Student: The target is a glutaredoxin domain-containing protein from Saprolegniaceae, possibly one domain of it: MKKCIVLVSNQSFSAENKSNTSSLNALLDAKKIKRVEVDGSAEDMVDRRNTLFGISGVRGSYPQVFLVDEGETTPRFIGLFDAIQHMNEMNDLPTDIIEQNNILTFDAVFAGTSPRLDPP

The starting minibinder is: MSEEIEFDERKIELVEKLIEYFKNKLKNSNGSGDKDDYKKYIRILERLLKRLKRQLRKEEEEEEEEEEEQ

The two are predicted to dock like this:
Amino acid sequence: MKKCIVLVSNQSFSAENKSNTSSLNALLDAKKIKRVEVDGSAEDMVDRRNTLFGISGVRGSYPQVFLVDEGETTPRFIGLFDAIQHMNEMNDLPTDIIEQNNILTFDAVFAGTSPRLDPP
Amino acid sequence: MSEEIEFDERKIELVEKLIEYFKNKLKNSNGSGDKDDYKKYIRILERLLKRLKRQLRKEEEEEEEEEEEQ
Repeated sequence: MKKCIVLVSNQSFSAENKSNTSSLNALLDAKKIKRVEVDGSAEDMVDRRNTLFGISGVRGSYPQVFLVDEGETTPRFIGLFDAIQHMNEMNDLPTDIIEQNNILTFDAVFAGTSPRLDPP
Repeated sequence: MSEEIEFDERKIELVEKLIEYFKNKLKNSNGSGDKDDYKKYIRILERLLKRLKRQLRKEEEEEEEEEEEQ
């Protein structure tokens, strides 16, 4: 099962970062994506935050989305909110165009990240 | 030189061709439902193109800075 990690900053003064984080959470909730949030402003997360910044190459922009593939320990950077939103829009292209052109879509990238417990 | 720049330039060319393909479909469409779909696809692809061009510009600026330092 893939693991989704979202790097956020709960103490950010950036209205853009707060708005994008809220929009990302709404999108991931609608897609039923289970994820772990890492608060980059928390004192106990500084080493983890700095590792994630090194992987993405992006500092100070939030949220940042990462996936840990099954059997792996090192996250790979997927993108900021605009990249995630755009991947979701790509799902709407015709399937044959997506396949013929190897277009990256949200459903393909996040496949296997959201086990849902169905109630009996 | 950068292989990243050449790769991103090829992505941009592909996306531009897809936009032209759907624009031609839109121009030749007789059904109103089909026209709405083609407009949607064009809008999606134009957003991707804008992002790819921004990324390419950033890569080109980084390579120029490295060359000046040498």

All structures and binding effects here are a model's informed guesses, not measurements.

What's the predicted binding outcome of p.Arg47Lys?

Tutor: An improvement, making it the running best. The starting design has no reliable placement, whereas Lys47, on the binder's second helix, rests against target His86 and forms a salt bridge with Glu89. Arginine is also positive, so charge alone doesn't explain this.

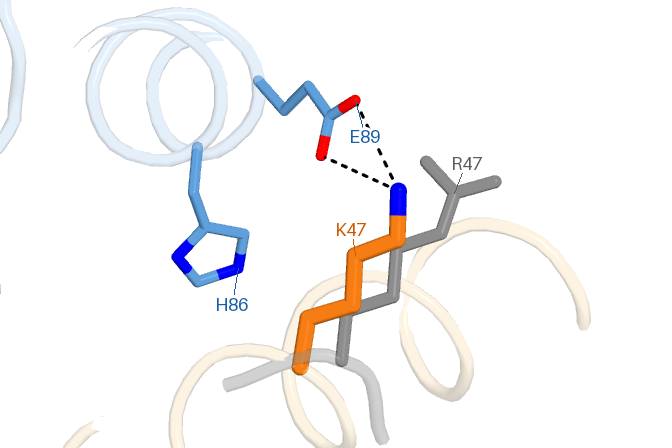
p.Arg47Lys near target His86 and Glu89, with the old side chain gray, the new one orange and target residues blue. In every panel, a dashed line is a polar contact in that particular model; the text follows the consensus of the predictions, so the two can differ.

Student: If the running best acquires p.Leu14Tyr + p.Leu18Tyr + p.Ile44Met + p.Lys47Tyr, which way does predicted binding move?

Tutor: Sharply downward, with no dependable docking left. The first-helix leucines had touched target Asn101, Leu18 also Ile97, while binder Ile44 lay against target Glu89, Met90 and Leu93. Added bulk or the lost salt bridge could be responsible.

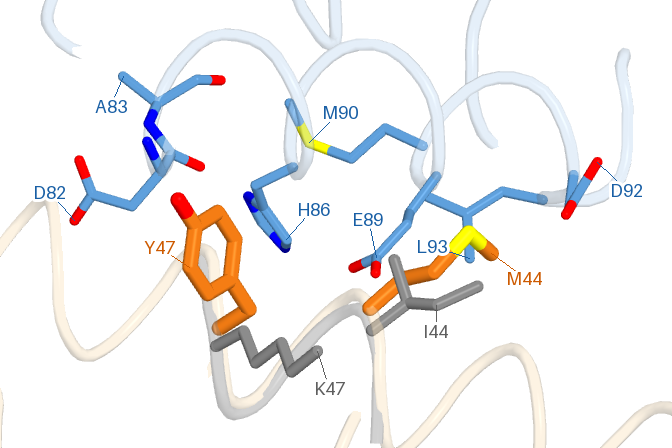
p.Ile44Met and p.Lys47Tyr overlaid on the earlier pose, near target His86, Glu89 and Met90.

Student: Does p.Leu14Val + p.Leu45Ala + p.Lys47Glu + p.Arg51Lys strengthen the modelled hold?

Tutor: No, it gets far weaker, and the placement becomes uncertain. Binder Glu47 would presumably repel target Glu89, and shortening binder Leu45 may uncover target Leu93, but this round cannot separate the causes.

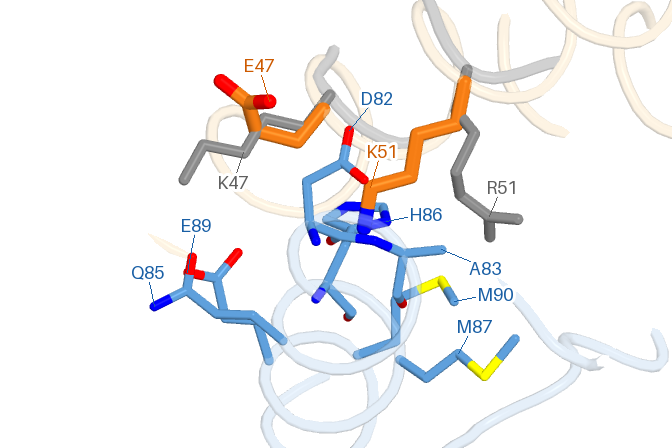
p.Arg51Lys and p.Lys47Glu overlaid on the earlier pose, near target Ala83, His86 and Glu89.

Student: If we swap in p.Phe22Leu + p.Leu48Tyr, does the binder hold on differently?

Tutor: Yes, it is predicted to lose hold. Binder Phe22 covered target Pro94 and Ile97, which leucine no longer does. Binder Tyr48 keeps the old contacts with target His86 and Met90, adding Ile103 and a backbone hydrogen bond with His86, yet the first helix leaves target Asn101. Gains at one spot may cost fit elsewhere.

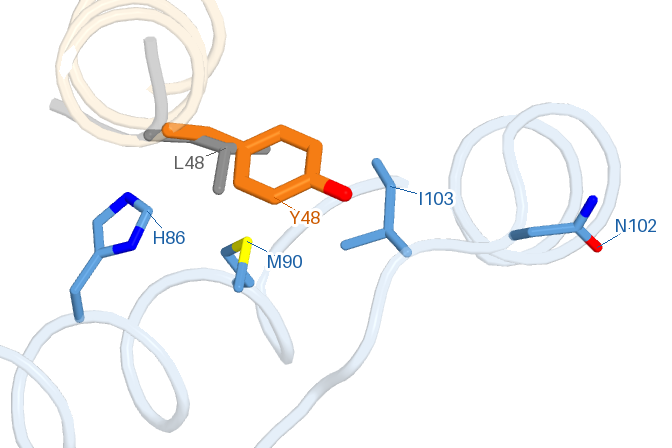
p.Leu48Tyr near target His86, Met90 and Ile103.

Student: Assuming p.Leu18Phe were built, would it beat the running best?

Tutor: Probably not; it is predicted to fall short, with no settled binding position. Binder Leu18 fitted against target Ile97 and Asn101, where a rigid ring may be too bulky.

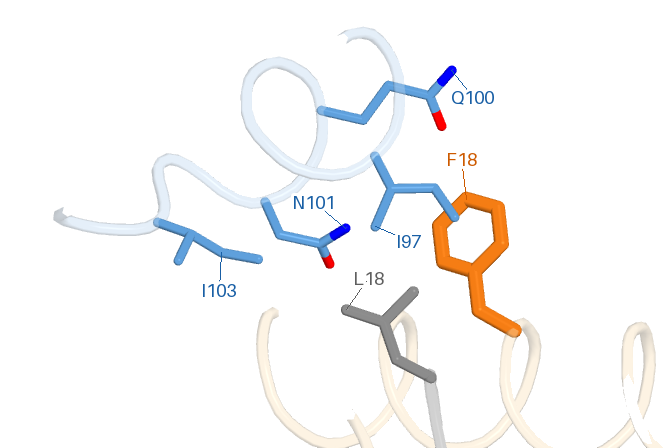
p.Leu18Phe near target Ile97 and Asn101.

Student: What's the computed outcome of p.Arg51Tyr?

Tutor: A large improvement, and the new running best. On the second helix, Arg51 touched target Ala83; Tyr51 lies against Asp82 and His86, plausibly because its ring offers a broad packing surface. Binder Tyr21 also reaches target Ile97, while binder Lys47 lets go of target His86.

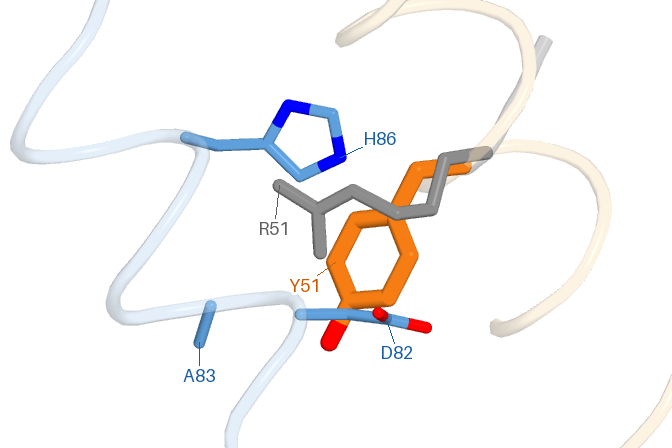
p.Arg51Tyr near target Asp82, Ala83 and His86, with the old binder overlaid on the new pose.

Student: Suppose the running best gains p.Phe22Leu + p.Lys40Arg + p.Leu48Glu + p.Arg54Met. Where does predicted binding go?

Tutor: Steeply down. Binder position 22 again loses target Pro94 and Ile97, and Arg40 only grazes target Asp92, where lysine made a salt bridge. Binder Glu48 hydrogen-bonds to target His86, but puts a charge beside oily Met90, which may be costly.

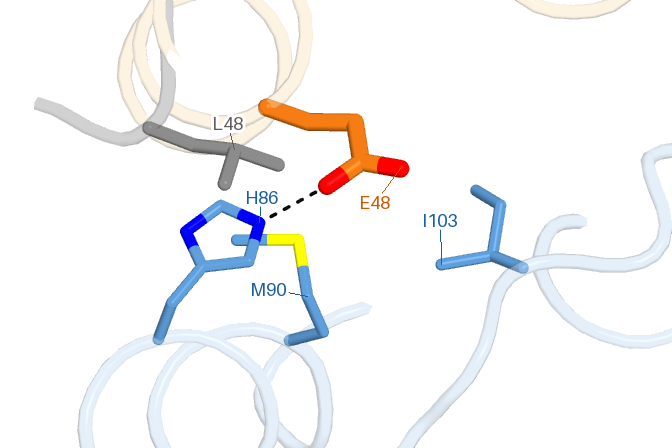
p.Leu48Glu near target His86, Met90 and Ile103.

Student: Does p.Glu61Ala tighten the predicted grip?

Tutor: No, it stays roughly where it was, so the running best stands. Neither side chain, far along the binder's second helix, makes lasting contact with the target.

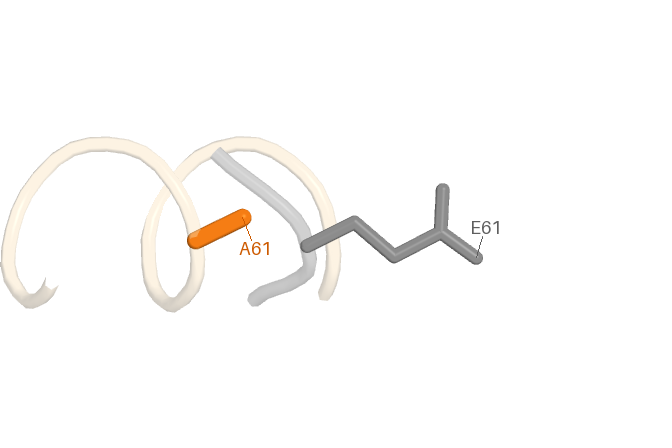
p.Glu61Ala, with no target residue close enough to draw.

Student: With p.Glu16Lys swapped in, does the binder hold on any differently?

Tutor: Not really; the prediction is much as before, and we keep Glu16. This first-helix position doesn't engage the target with either charge.

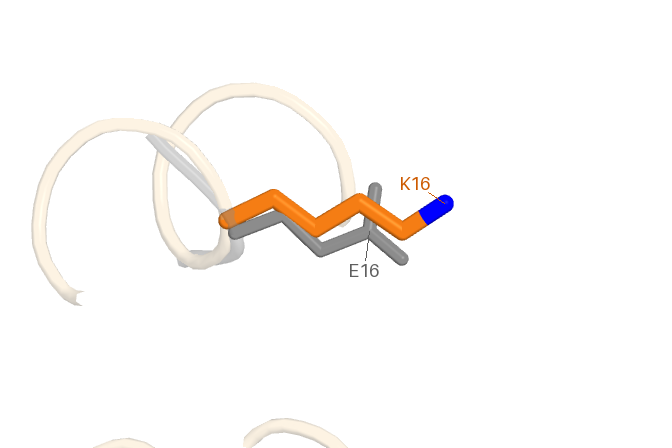
p.Glu16Lys, with no target residue within drawing range.

Student: Would a p.Leu48Ala + p.Glu60Arg variant outperform the running best?

Tutor: Most likely yes, by the prediction, and both substitutions carry forward. Binder Ala48 gives up target His86 but keeps Met90. Binder Ile44 trades target Met90 for Asp92, and Lys47 settles against target Glu89. A small side chain may let the helix seat better, though binder Arg60, which stays off the target, could also contribute.

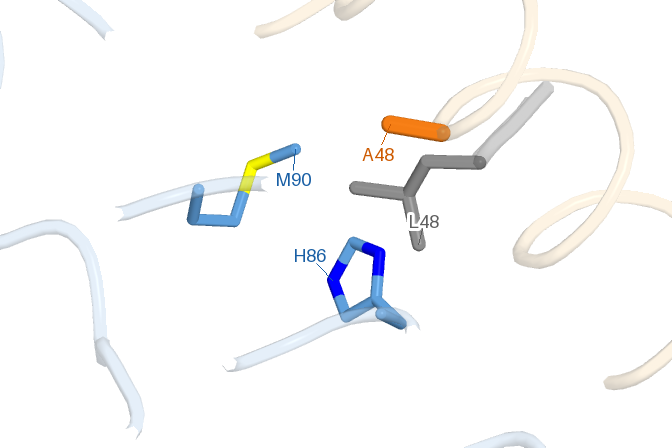
p.Leu48Ala near target His86 and Met90.

Student: What's the modelled outcome of p.Ala48Val?

Tutor: A large reduction. Binder Val48 touches target His86 instead of Met90, and binder Ile44 loses target Leu93. The salt bridge from binder Arg54 to target Asp82 also goes. Since the larger leucine was tolerated, I suspect valine's branching next to the backbone, which is awkward in a helix.

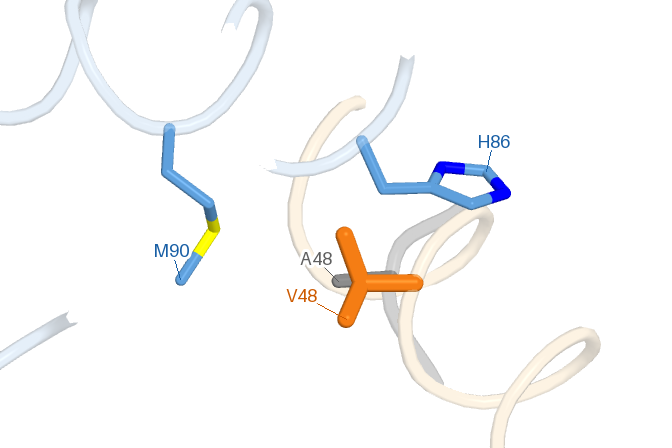
p.Ala48Val near target His86 and Met90.

Student: If the running best took on p.Tyr41Asn + p.Leu45Gln, which way would binding move?

Tutor: Far downward in the prediction, leaving no trustworthy docking. Both second-helix residues covered target Leu93, and Tyr41 also Pro94. Polar amides are probably poor partners for that hydrophobic loop.

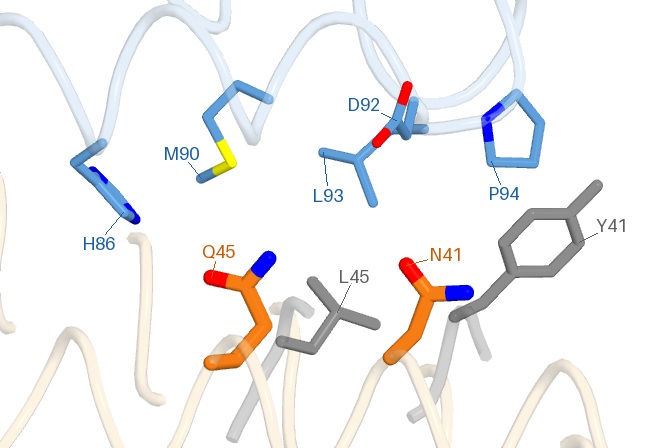
p.Tyr41Asn and p.Leu45Gln near target Met90, Leu93 and Pro94.

Student: Does p.Leu14Ala + p.Leu18Ile + p.Tyr41Arg + p.Ala48Phe strengthen predicted binding?

Tutor: No, it weakens greatly, and the model cannot place the binder reliably. The substitutions alter residues that met target Asn101, Ile97, Leu93, Pro94 and Met90, so no single one can be blamed.

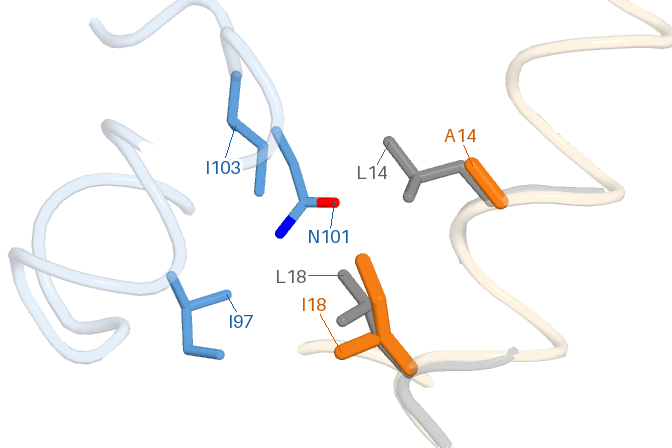
p.Leu18Ile and p.Leu14Ala overlaid on the earlier pose, near target Ile97, Asn101 and Ile103.

Student: Does swapping in p.Glu64Ala change the hold?

Tutor: Not really; it is predicted to be about the same and isn't kept. Position 64, near the binder's end, has no persistent target contact either way.

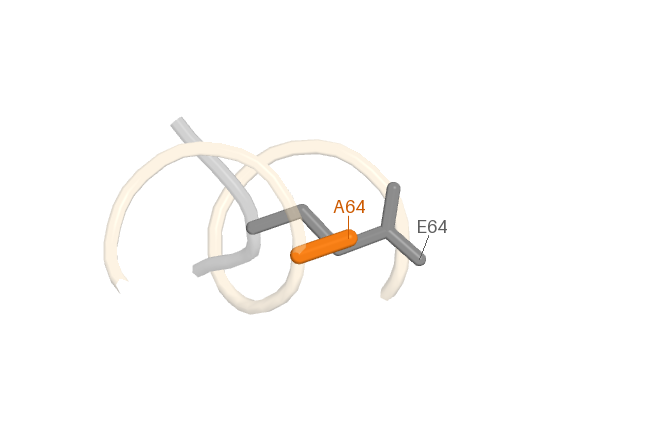
p.Glu64Ala, with no target residue near enough to show.

Student: Assuming p.Lys47Arg were built, would it beat the running best?

Tutor: Probably not; they are modelled as even, so lysine stays. Binder Arg47 packs less against target Glu89 but preserves the salt bridge, suggesting that either positive residue serves in this setting.

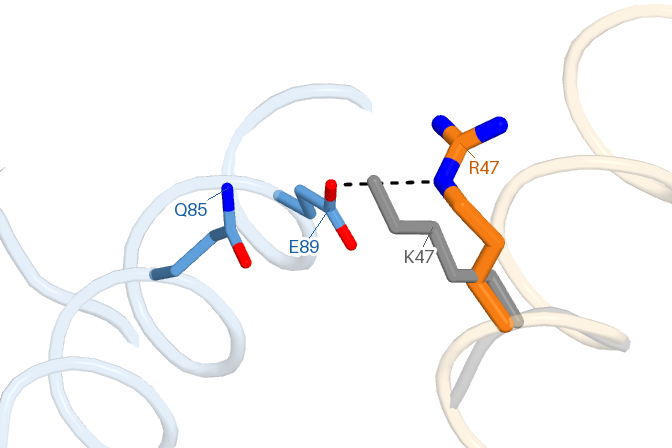
p.Lys47Arg near target Gln85 and Glu89.

Student: What's the predicted outcome of p.Gly31Ser + p.Lys39Arg + p.Lys47Arg + p.Glu68Ala?

Tutor: An improvement, and the whole set joins the running best. Binder Arg47 bridges to target Glu89, but that substitution made no real difference alone. The others, in the binder's loop and second helix, have no steady partner on the target, so contacts don't explain the gain.

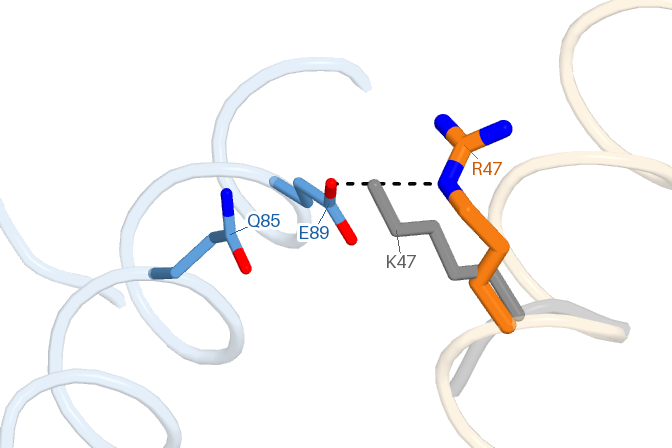
p.Lys47Arg, from the combined variant, near target Gln85 and Glu89.

Student: If the running best acquires p.Tyr41Met + p.Ala48Phe, where does modelled binding head?

Tutor: Downward, most likely. Binder Met41 keeps target Leu93 and Pro94 and adds Asp92, while Phe48 adds target His86 to Met90. However, binder Phe22 loses target Ile97, Ile44 loses target Leu93, and Gln55 loses its hydrogen bond to target Asp82. The ring at 48 may wedge the partners apart, though the substitutions aren't tested separately.

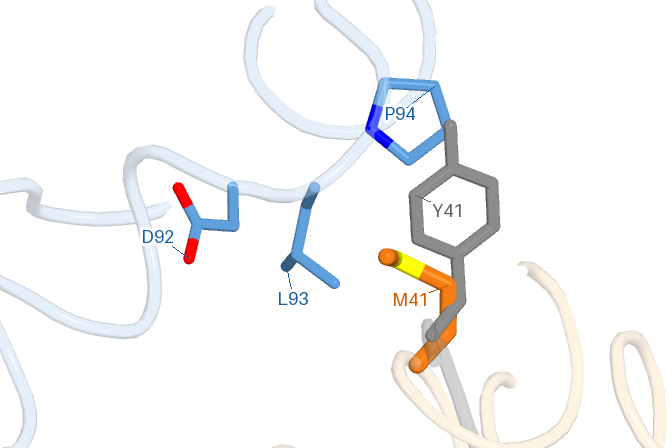
p.Tyr41Met near target Asp92, Leu93 and Pro94.

Student: Which design is best overall?

Tutor: The one carrying p.Gly31Ser + p.Lys39Arg + p.Leu48Ala + p.Arg51Tyr + p.Glu60Arg + p.Glu68Ala, with position 47 back to arginine. It is predicted to bind far better than the start, through a confidently modelled interface: MSEEIEFDERKIELVEKLIEYFKNKLKNSNSSGDKDDYRKYIRILERALKYLKRQLRKEREEEEEEEAEQ

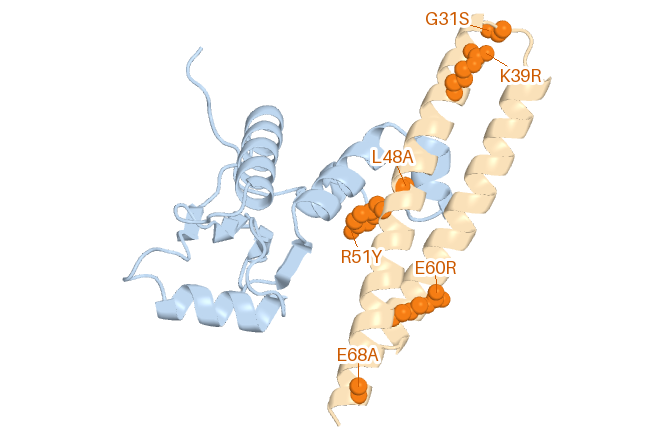
The whole final complex, with the target pale blue, the binder pale orange and side chains that differ from the start as orange spheres.

Student: So what does this target want from a binder?

Tutor: The predictions favor hydrophobic cover from both helices. On the binder's first, Leu14 meets target Asn101, Leu18 meets Ile97, and Phe22 meets Pro94 and Ile97. On its second, Tyr41, Ile44 and Leu45 gather around target Leu93, and little Ala48 sits against Met90.

They also favor tyrosine at binder position 51, the largest gain from one substitution, over target Asp82, Ala83 and His86. A positive residue at binder position 47 pairs with target Glu89, and binder Gln55 hydrogen-bonds to target Asp82.

In the binder, they argue against phenylalanine at 18 and valine at 48. Less certainly, since these came in combinations, they disfavor rings or a negative charge at 48, leucine at 22, polar replacements at 41 and 45, and losing the positive charge at 47.